# Mutating a nanobody against a Nakamurella 2'-5' RNA ligase superfamily protein

An aspartate on a strand of the target meets two loops of the starting nanobody, one through a salt bridge and the other through a hydrogen bond. The target is a 2'-5' RNA ligase superfamily protein from Nakamurella, and the binder is a 123-residue VHH.

Target sequence: MPRLVVVLPLDPLPLGAGWHLNDWPLHVTVAPTFVIDAELPTVVGAVEPVMRSVPAFTVTAGPDEGFGRSGAIPVSLLEPSPILAGLHRALLGAIIGIGGVFDDPEYTGNHYRPHITMTKAARVHPGDRLHLRQATLVDMEPVGAERLRHVVRSWTLV

Starting binder: QVQLVESGGGLVQAGGSLRLSCAASESISSFDRMGWFRQAPGPEREFVATIFLDDGKTYYRNSVKGRFTISRDNAKNTVYLQMNNMKPEDTAVYYCAAKKNPGRFIYSSIDYWGQGTQVTVSS

Co-folded model of the target and the binder:
């Protein structure tokens, strides 16, 4: 069963772009990792109407925070965004509606904490205004390769 | 071109205060935002504080929040950094930075830098 995620990259990615799990480009996760027993066209058919209903929009980086068990995962929280929250909930509904199962459902909906994870190479700073203009569906284990990530669909937000 | 001139650096004891100034050679209202970075021994300038020049909204690095205050005086084309309750870890060269157009406030996107002013906090 495919493991998928929906993200908004800070810089647009080409279709078919791939990277090692440690080399994520900067992004905002809008639908966290889910597993589904369905073919890719079924997933795209559920997600695409949601993506086509959302314009390009701006979010603002807020304070730094530590995520994970020991707070060891450095992130930049985002200031509240009604567009982002609405997109998240619409994706949840669409994905659940076709039988998707989220790895960590307790961090969705009312407990969704939108953020950008820092890497050694890149981060955003408090107050940065970030124009989000692309959504991507990412395969977390393309061809059974657990350490690779691969863009399988993208949408330009207008 | 645009010049940014920092002043107000120096030596201060832990718990003390300093006020940095950054005077711009043109109207600061023409910029999207201004702010401060600092560099201790190490490879990169670290974000400290920023102010948006349209609405005056401010943002801070977590470790200085509540101790440092960024402000502006449009009439003097000057941005200030008031640094209170200073700690030895605040020791650095402080750089004024200005960005003309909207975007990320990172080293590679900054349009104008000041020369830097040394701040040293003794324990």
């Amino acid at each position: 069963m495919p493991r998928l995620v929906v993200v908004l990259p800070l810089d647009p990615l080409p279709l078919g772009a791939g990277w090692h799990l440690n080399d994520w480009p900067l992004h905002v996760t809008v639908a966290p990792t889910f597993v589904i027993d369905a073919e890719l066209p079924t997933v795209v058919g559920a997600v695409e109407p949601v993506m086509r209903s959302v314009p390009a929009f701006t979010v603002t980086a807020g304070p730094d925070e530590g995520f994970g068990r020991s707070g060891a995962i450095p992130v930049s929280l985002l200031e509240p965004s009604p567009i982002l929250a609405g997109l998240h909930r619409a994706l949840l509904g669409a994905i659940i509606g076709i039988g998707g199962v989220f790895d960590d459902p307790e961090y969705t909906g009312n407990h969704y904490r939108p953020h950008i994870t820092m890497t050694k190479a890149a981060r955003v700073h408090p107050g940065d205004r970030l124009h989000l203009r692309q959504a991507t569906l990412v395969d977390m284990e393309p061809v059974g390769a657990e350490r690779l990530r691969h863009v399988v669909r993208s949408w330009t937000l207008v | 071109q645009v010049q940014l001139v920092e002043s107000g650096g120096g030596l201060v004891q832990a718990g003390g205060s300093l006020r940095l100034s950054c005077a711009a050679s043109e109207s600061i209202s023409s910029f999207d935002r201004m702010g401060w970075f600092r560099q201790a021994p190490g490879p990169e300038r670290e974000f400290v504080a920023t102010i948006f020049l349209d609405d005056g909204k401010t943002y801070y690095r977590n470790s200085v929040k509540g101790r440092f205050t960024i402000s502006r005086d449009n009439a003097k084309n000057t941005v200030y950094l008031q640094m209170n309750n200073m700690k030895p870890e605040d020791t650095a060269v402080y750089y004024c930075a200005a960005k003309k157009n909207p975007g990320r406030f990172i080293y590679s996107s900054i349009d104008y830098w000041g020369q830097g002013t040394q701040v040293t906090v003794s324990s």

Numbering runs sequentially along each chain, without an antibody scheme. The aspartate is target D128, and its partners are binder R33 and F105. Every structure and binding effect described here is computed, not measured. Each step mutates the baseline, meaning the best binder design so far.

Step 1. Does Y59N raise binding? Prediction: It doesn't; it lowers it sharply. Binder Y59, in CDR2, rests against target T60, E79, P126 and G127 and hydrogen-bonds to E79. The variant cannot be placed reliably, perhaps because asparagine is too small to cover that surface.

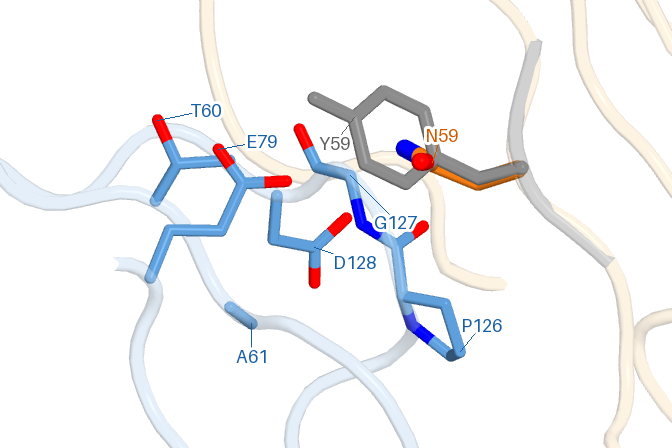
Y59N is overlaid on the baseline pose near target T60, E79 and P126, with the old side chain gray, the new one orange and target residues blue. Throughout, dashed lines are the polar contacts of just the one model drawn; only those that persist from model to model count as bonds in the text.

Step 2. How does Y59R affect complex formation? Prediction: Complex formation is strongly disfavoured. Arginine has the reach that asparagine lacks, yet no dependable binding mode emerges. A flexible, charged chain seems a poor substitute for a ring lying against target P126 and G127.

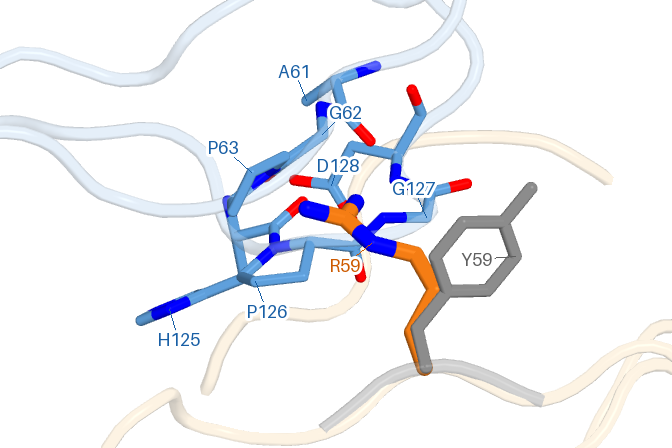
Y59R is overlaid on the baseline pose near target H125, P126 and G127.

Step 3. What is the expected binding outcome of R33W+Y59M? Prediction: Probably much diminished binding. In the baseline, binder R33 in CDR1 forms a salt bridge with target D128 and a hydrogen bond to the G127 backbone. The pair removes both that positive charge and the tyrosine ring, leaving the binder's placement uncertain. Either mutation, or both, could be responsible.

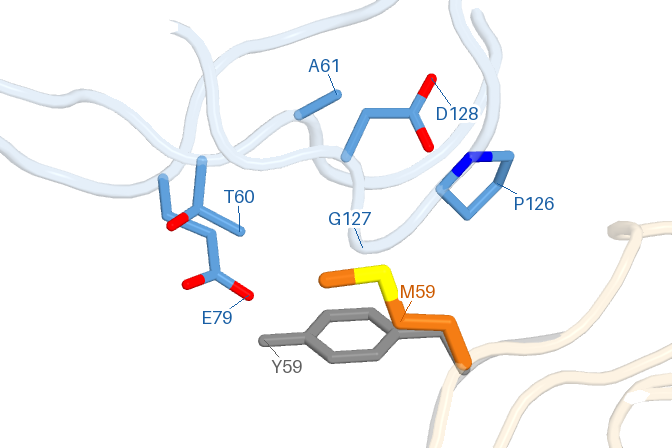
Y59M is overlaid on the baseline pose near target T60, E79 and P126.

Step 4. Is Y59S an upgrade over the baseline for binding? Prediction: No, it's a large downgrade. Serine keeps a hydroxyl but gives no convincing complex. It is presumably too short to reach target E79 or replace the ring's packing.

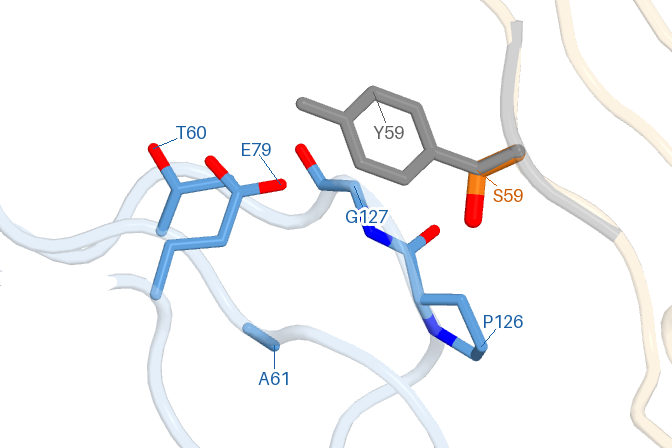
Y59S is overlaid on the baseline pose near target E79, P126 and G127.

Step 5. What does R33N+R104E do to the interaction? Prediction: It loosens it greatly. Binder R33 pairs with target D128, while binder R104, in CDR3, lies against target D128 and L130. The variant has no reliable placement. Removing two positive charges and adding a negative one near an aspartate is plausibly unfavourable, though the two mutations' effects cannot be separated.

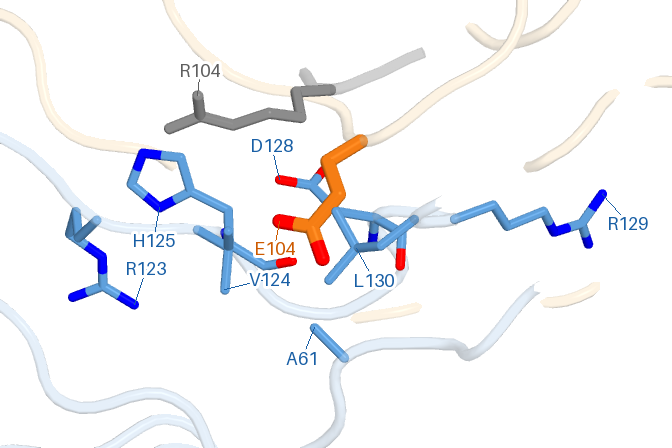
R104E is overlaid on the baseline pose near target D128, R129 and L130.

Step 6. Does the K57F variant gain or lose affinity compared with the baseline? Prediction: It loses a great deal. Binder K57, in CDR2, has no persistent target contact, yet phenylalanine here leaves the complex poorly defined. The contacts do not explain this loss.

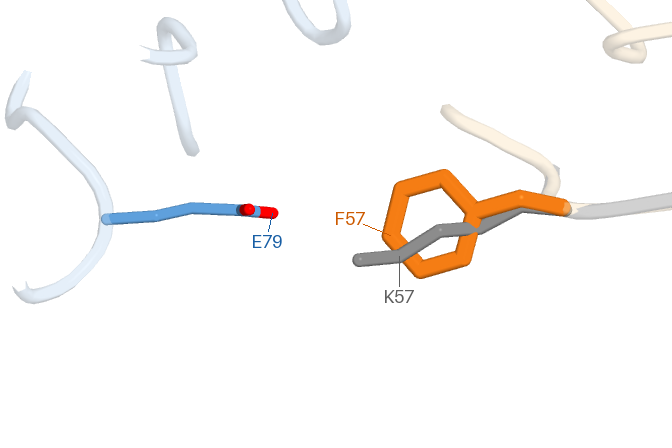
K57F is overlaid on the baseline pose near target E79.

Step 7. Does F105L raise binding? Prediction: It does. This CDR3 position keeps its backbone hydrogen bond to target D128, and leucine adds packing against target H125. Binder R104 also gains contact with target L10. A smaller hydrophobic side chain may let the loop settle more snugly. F105L joins the baseline.

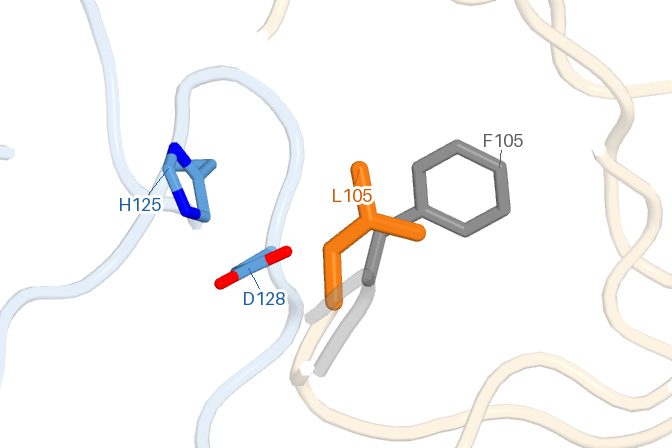
F105L is shown with target H125 and D128.

Step 8. How does I106N affect complex formation? Prediction: Complex formation is favoured. Neither isoleucine nor asparagine at this CDR3 position touches the target consistently, so direct contacts do not explain the gain. An effect on loop shape is possible. I106N is carried forward alongside F105L.

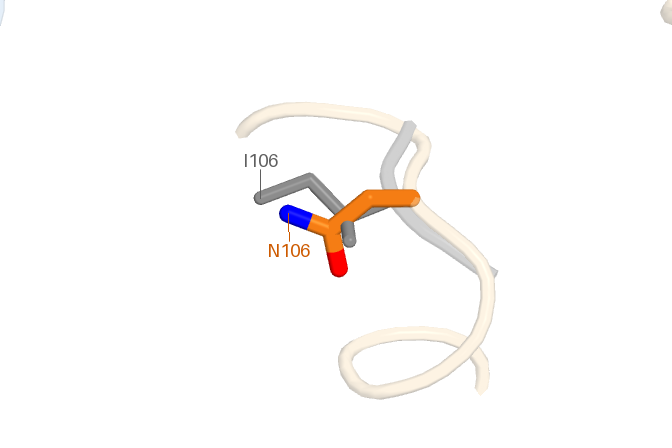
I106N is shown with no target residue close enough to draw.

Step 9. What is the expected binding outcome of R104S? Prediction: Probably much weaker binding. In the current baseline, binder R104 lies against target L10, D128 and L130 and forms a salt bridge with D11. Serine yields no trustworthy arrangement, likely because it has neither the long chain for packing nor the charged tip.

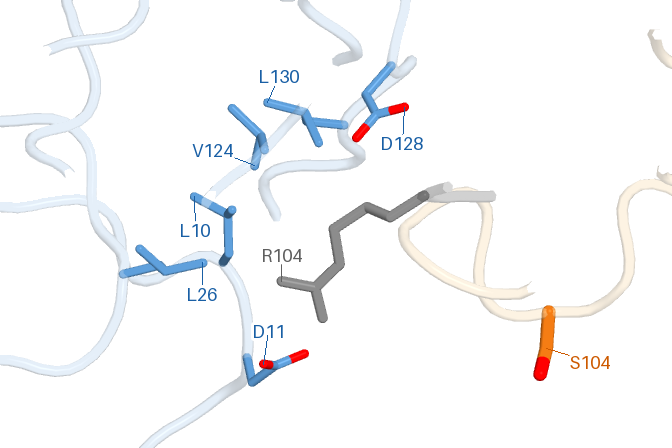
R104S is overlaid on the baseline pose near target L10, D11 and L130.

Step 10. Is L105Q an upgrade over the baseline for binding? Prediction: No, it's a steep downgrade. Binder L105 now hydrogen-bonds through its backbone to target H125 and D128. Glutamine has the same backbone, yet the variant cannot be positioned with confidence. A hydrophobic side chain may help hold that backbone in place.

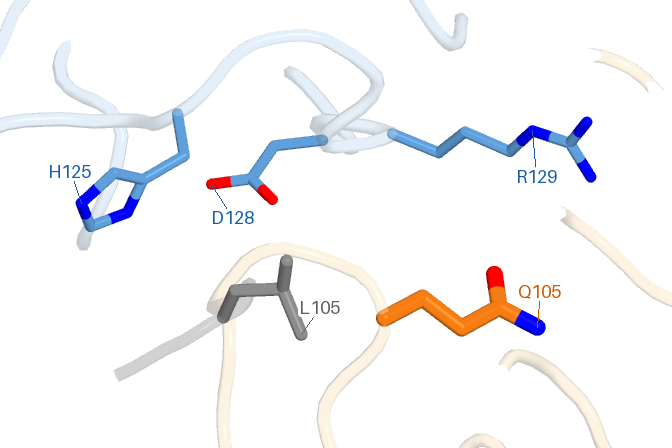
L105Q is overlaid on the baseline pose near target H125, D128 and R129.

Step 11. What does Y59F do to the interaction? Prediction: It loosens it. Phenylalanine still covers target T60, P126 and G127 and touches E79, but loses the hydrogen bond to that glutamate. The setback is milder than with the earlier replacements here, suggesting that the ring seats the binder and the hydroxyl adds to its hold.

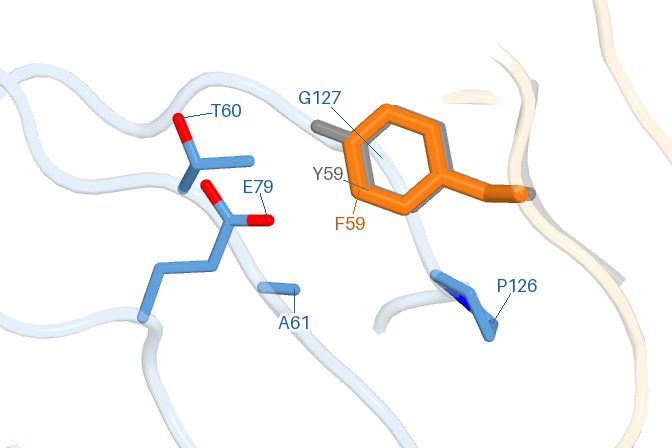
Y59F is shown with target T60, E79, P126 and G127.

Step 12. Does the F52S variant gain or lose affinity compared with the baseline? Prediction: It loses affinity. Binder F52, in CDR2, presses against target G127 and R129, whereas serine only grazes R129. Binder R33 picks up a hydrogen bond to the target G127 backbone, apparently too little to offset the lost packing.

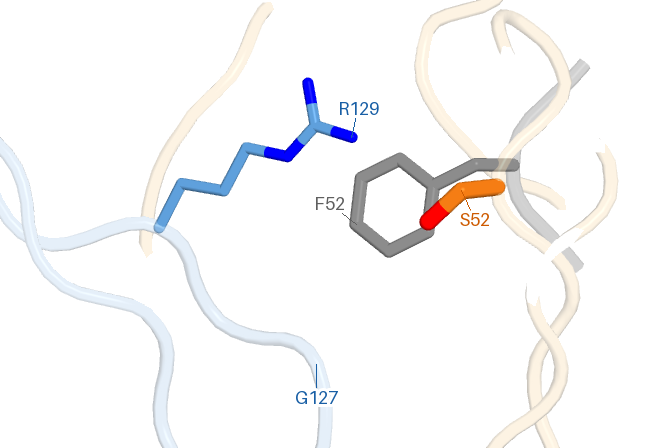
F52S is shown with target G127 and R129.

Step 13. Does P102D+R104Y raise binding? Prediction: It doesn't; it lowers it severely. Binder P102, in CDR3, has no lasting target contact, while tyrosine cannot replace the salt bridge from binder R104 to target D11. No clear binding mode remains. The lost charge may be the cause, but exchanging proline for aspartate could also disturb the loop.

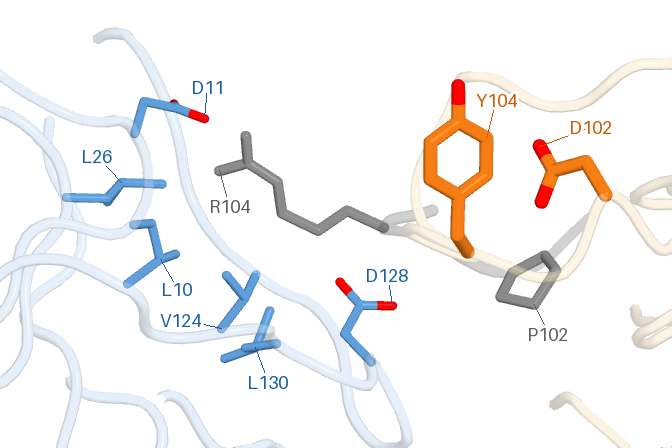
P102D+R104Y is overlaid on the baseline pose near target L10, D11 and D128.

Step 14. How does Y59A affect complex formation? Prediction: Complex formation is heavily disfavoured. Alanine removes both the ring covering target T60, P126 and G127 and the hydroxyl that bonds to E79. The binder's position becomes uncertain, consistent with a need for an aromatic ring here.

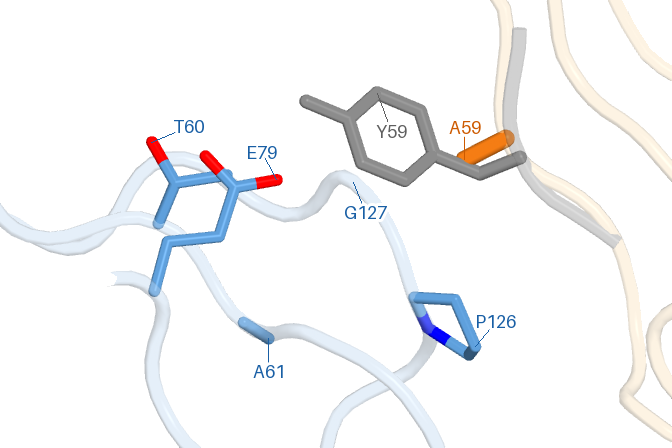
Y59A is overlaid on the baseline pose near target T60, E79 and P126.

Step 15. What is the expected binding outcome of R104N? Prediction: Probably greatly diminished binding. Like serine, asparagine gives no dependable complex. Polarity alone seems insufficient where arginine lies along target L10 and L130 and pairs its charge with D11.

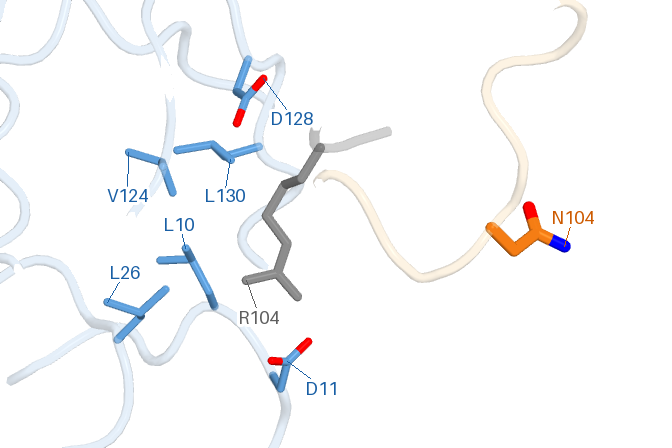
R104N is overlaid on the baseline pose near target L10, D11 and L130.

Step 16. Is D32L+F52W an upgrade over the baseline for binding? Prediction: Yes, it's an upgrade. Tryptophan keeps the contact with target R129 and hydrogen-bonds to the backbone of G127, a residue phenylalanine only leans on. Binder R33 gains a hydrogen bond to the target P126 backbone. Binder position 32, in CDR1, has no regular target contact before or after. Tryptophan's ring NH offers a plausible explanation, but neither mutation is tested alone. Both are carried forward.

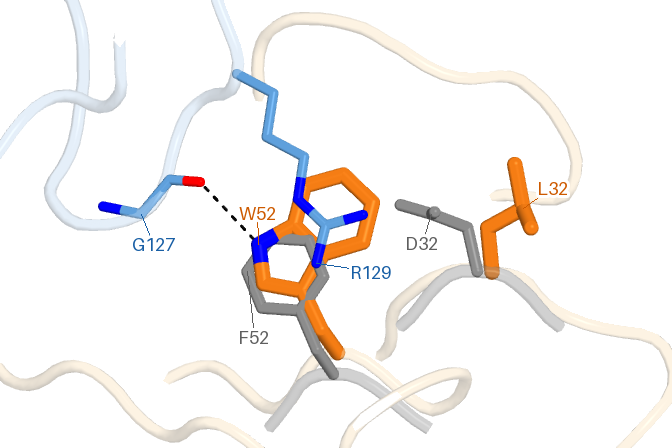
D32L+F52W is shown with target G127 and R129.

The best design overall is D32L+F52W+F105L+I106N. It is predicted to bind far better than the starting nanobody, and its interface is modelled with confidence.

Final binder: QVQLVESGGGLVQAGGSLRLSCAASESISSFLRMGWFRQAPGPEREFVATIWLDDGKTYYRNSVKGRFTISRDNAKNTVYLQMNNMKPEDTAVYYCAAKKNPGRLNYSSIDYWGQGTQVTVSS

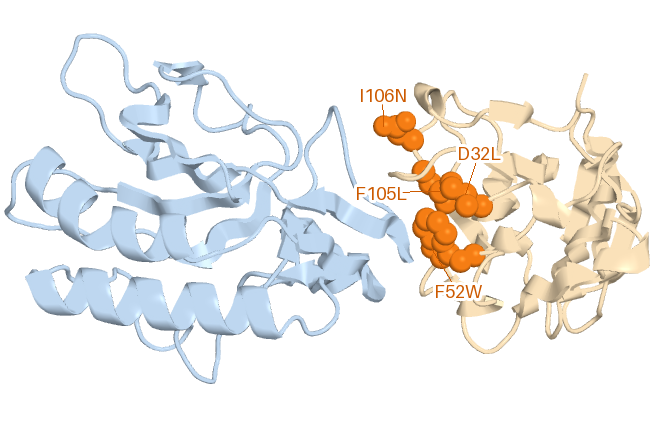
The whole final complex is shown with the target pale blue, the binder pale orange and side chains that differ from the start as orange spheres.

What does this target want from a binder? The predictions favour one that grips the target stretch from H125 to L130 with aromatic rings, complementary charges and backbone hydrogen bonds. In CDR2, they favour tyrosine at 59, for its ring and its bond to target E79, and a large aromatic at 52, with tryptophan doing best in combination with binder L32. In CDR3, they favour arginine at 104 to reach target L10, D11 and L130, leucine at 105, and asparagine over isoleucine at 106.

The final model also pairs binder R33 with target D128, binder D54 and D55 with target R129, framework F47 with target H125 and P126, and framework N62 with the target D64 backbone, although no step isolates these contributions.

The predictions argue against non-aromatic residues at binder position 59, replacing R104, shrinking 52 to serine and putting glutamine at 105. They also disfavour K57F, a reminder that a position without a persistent contact is not necessarily free to change.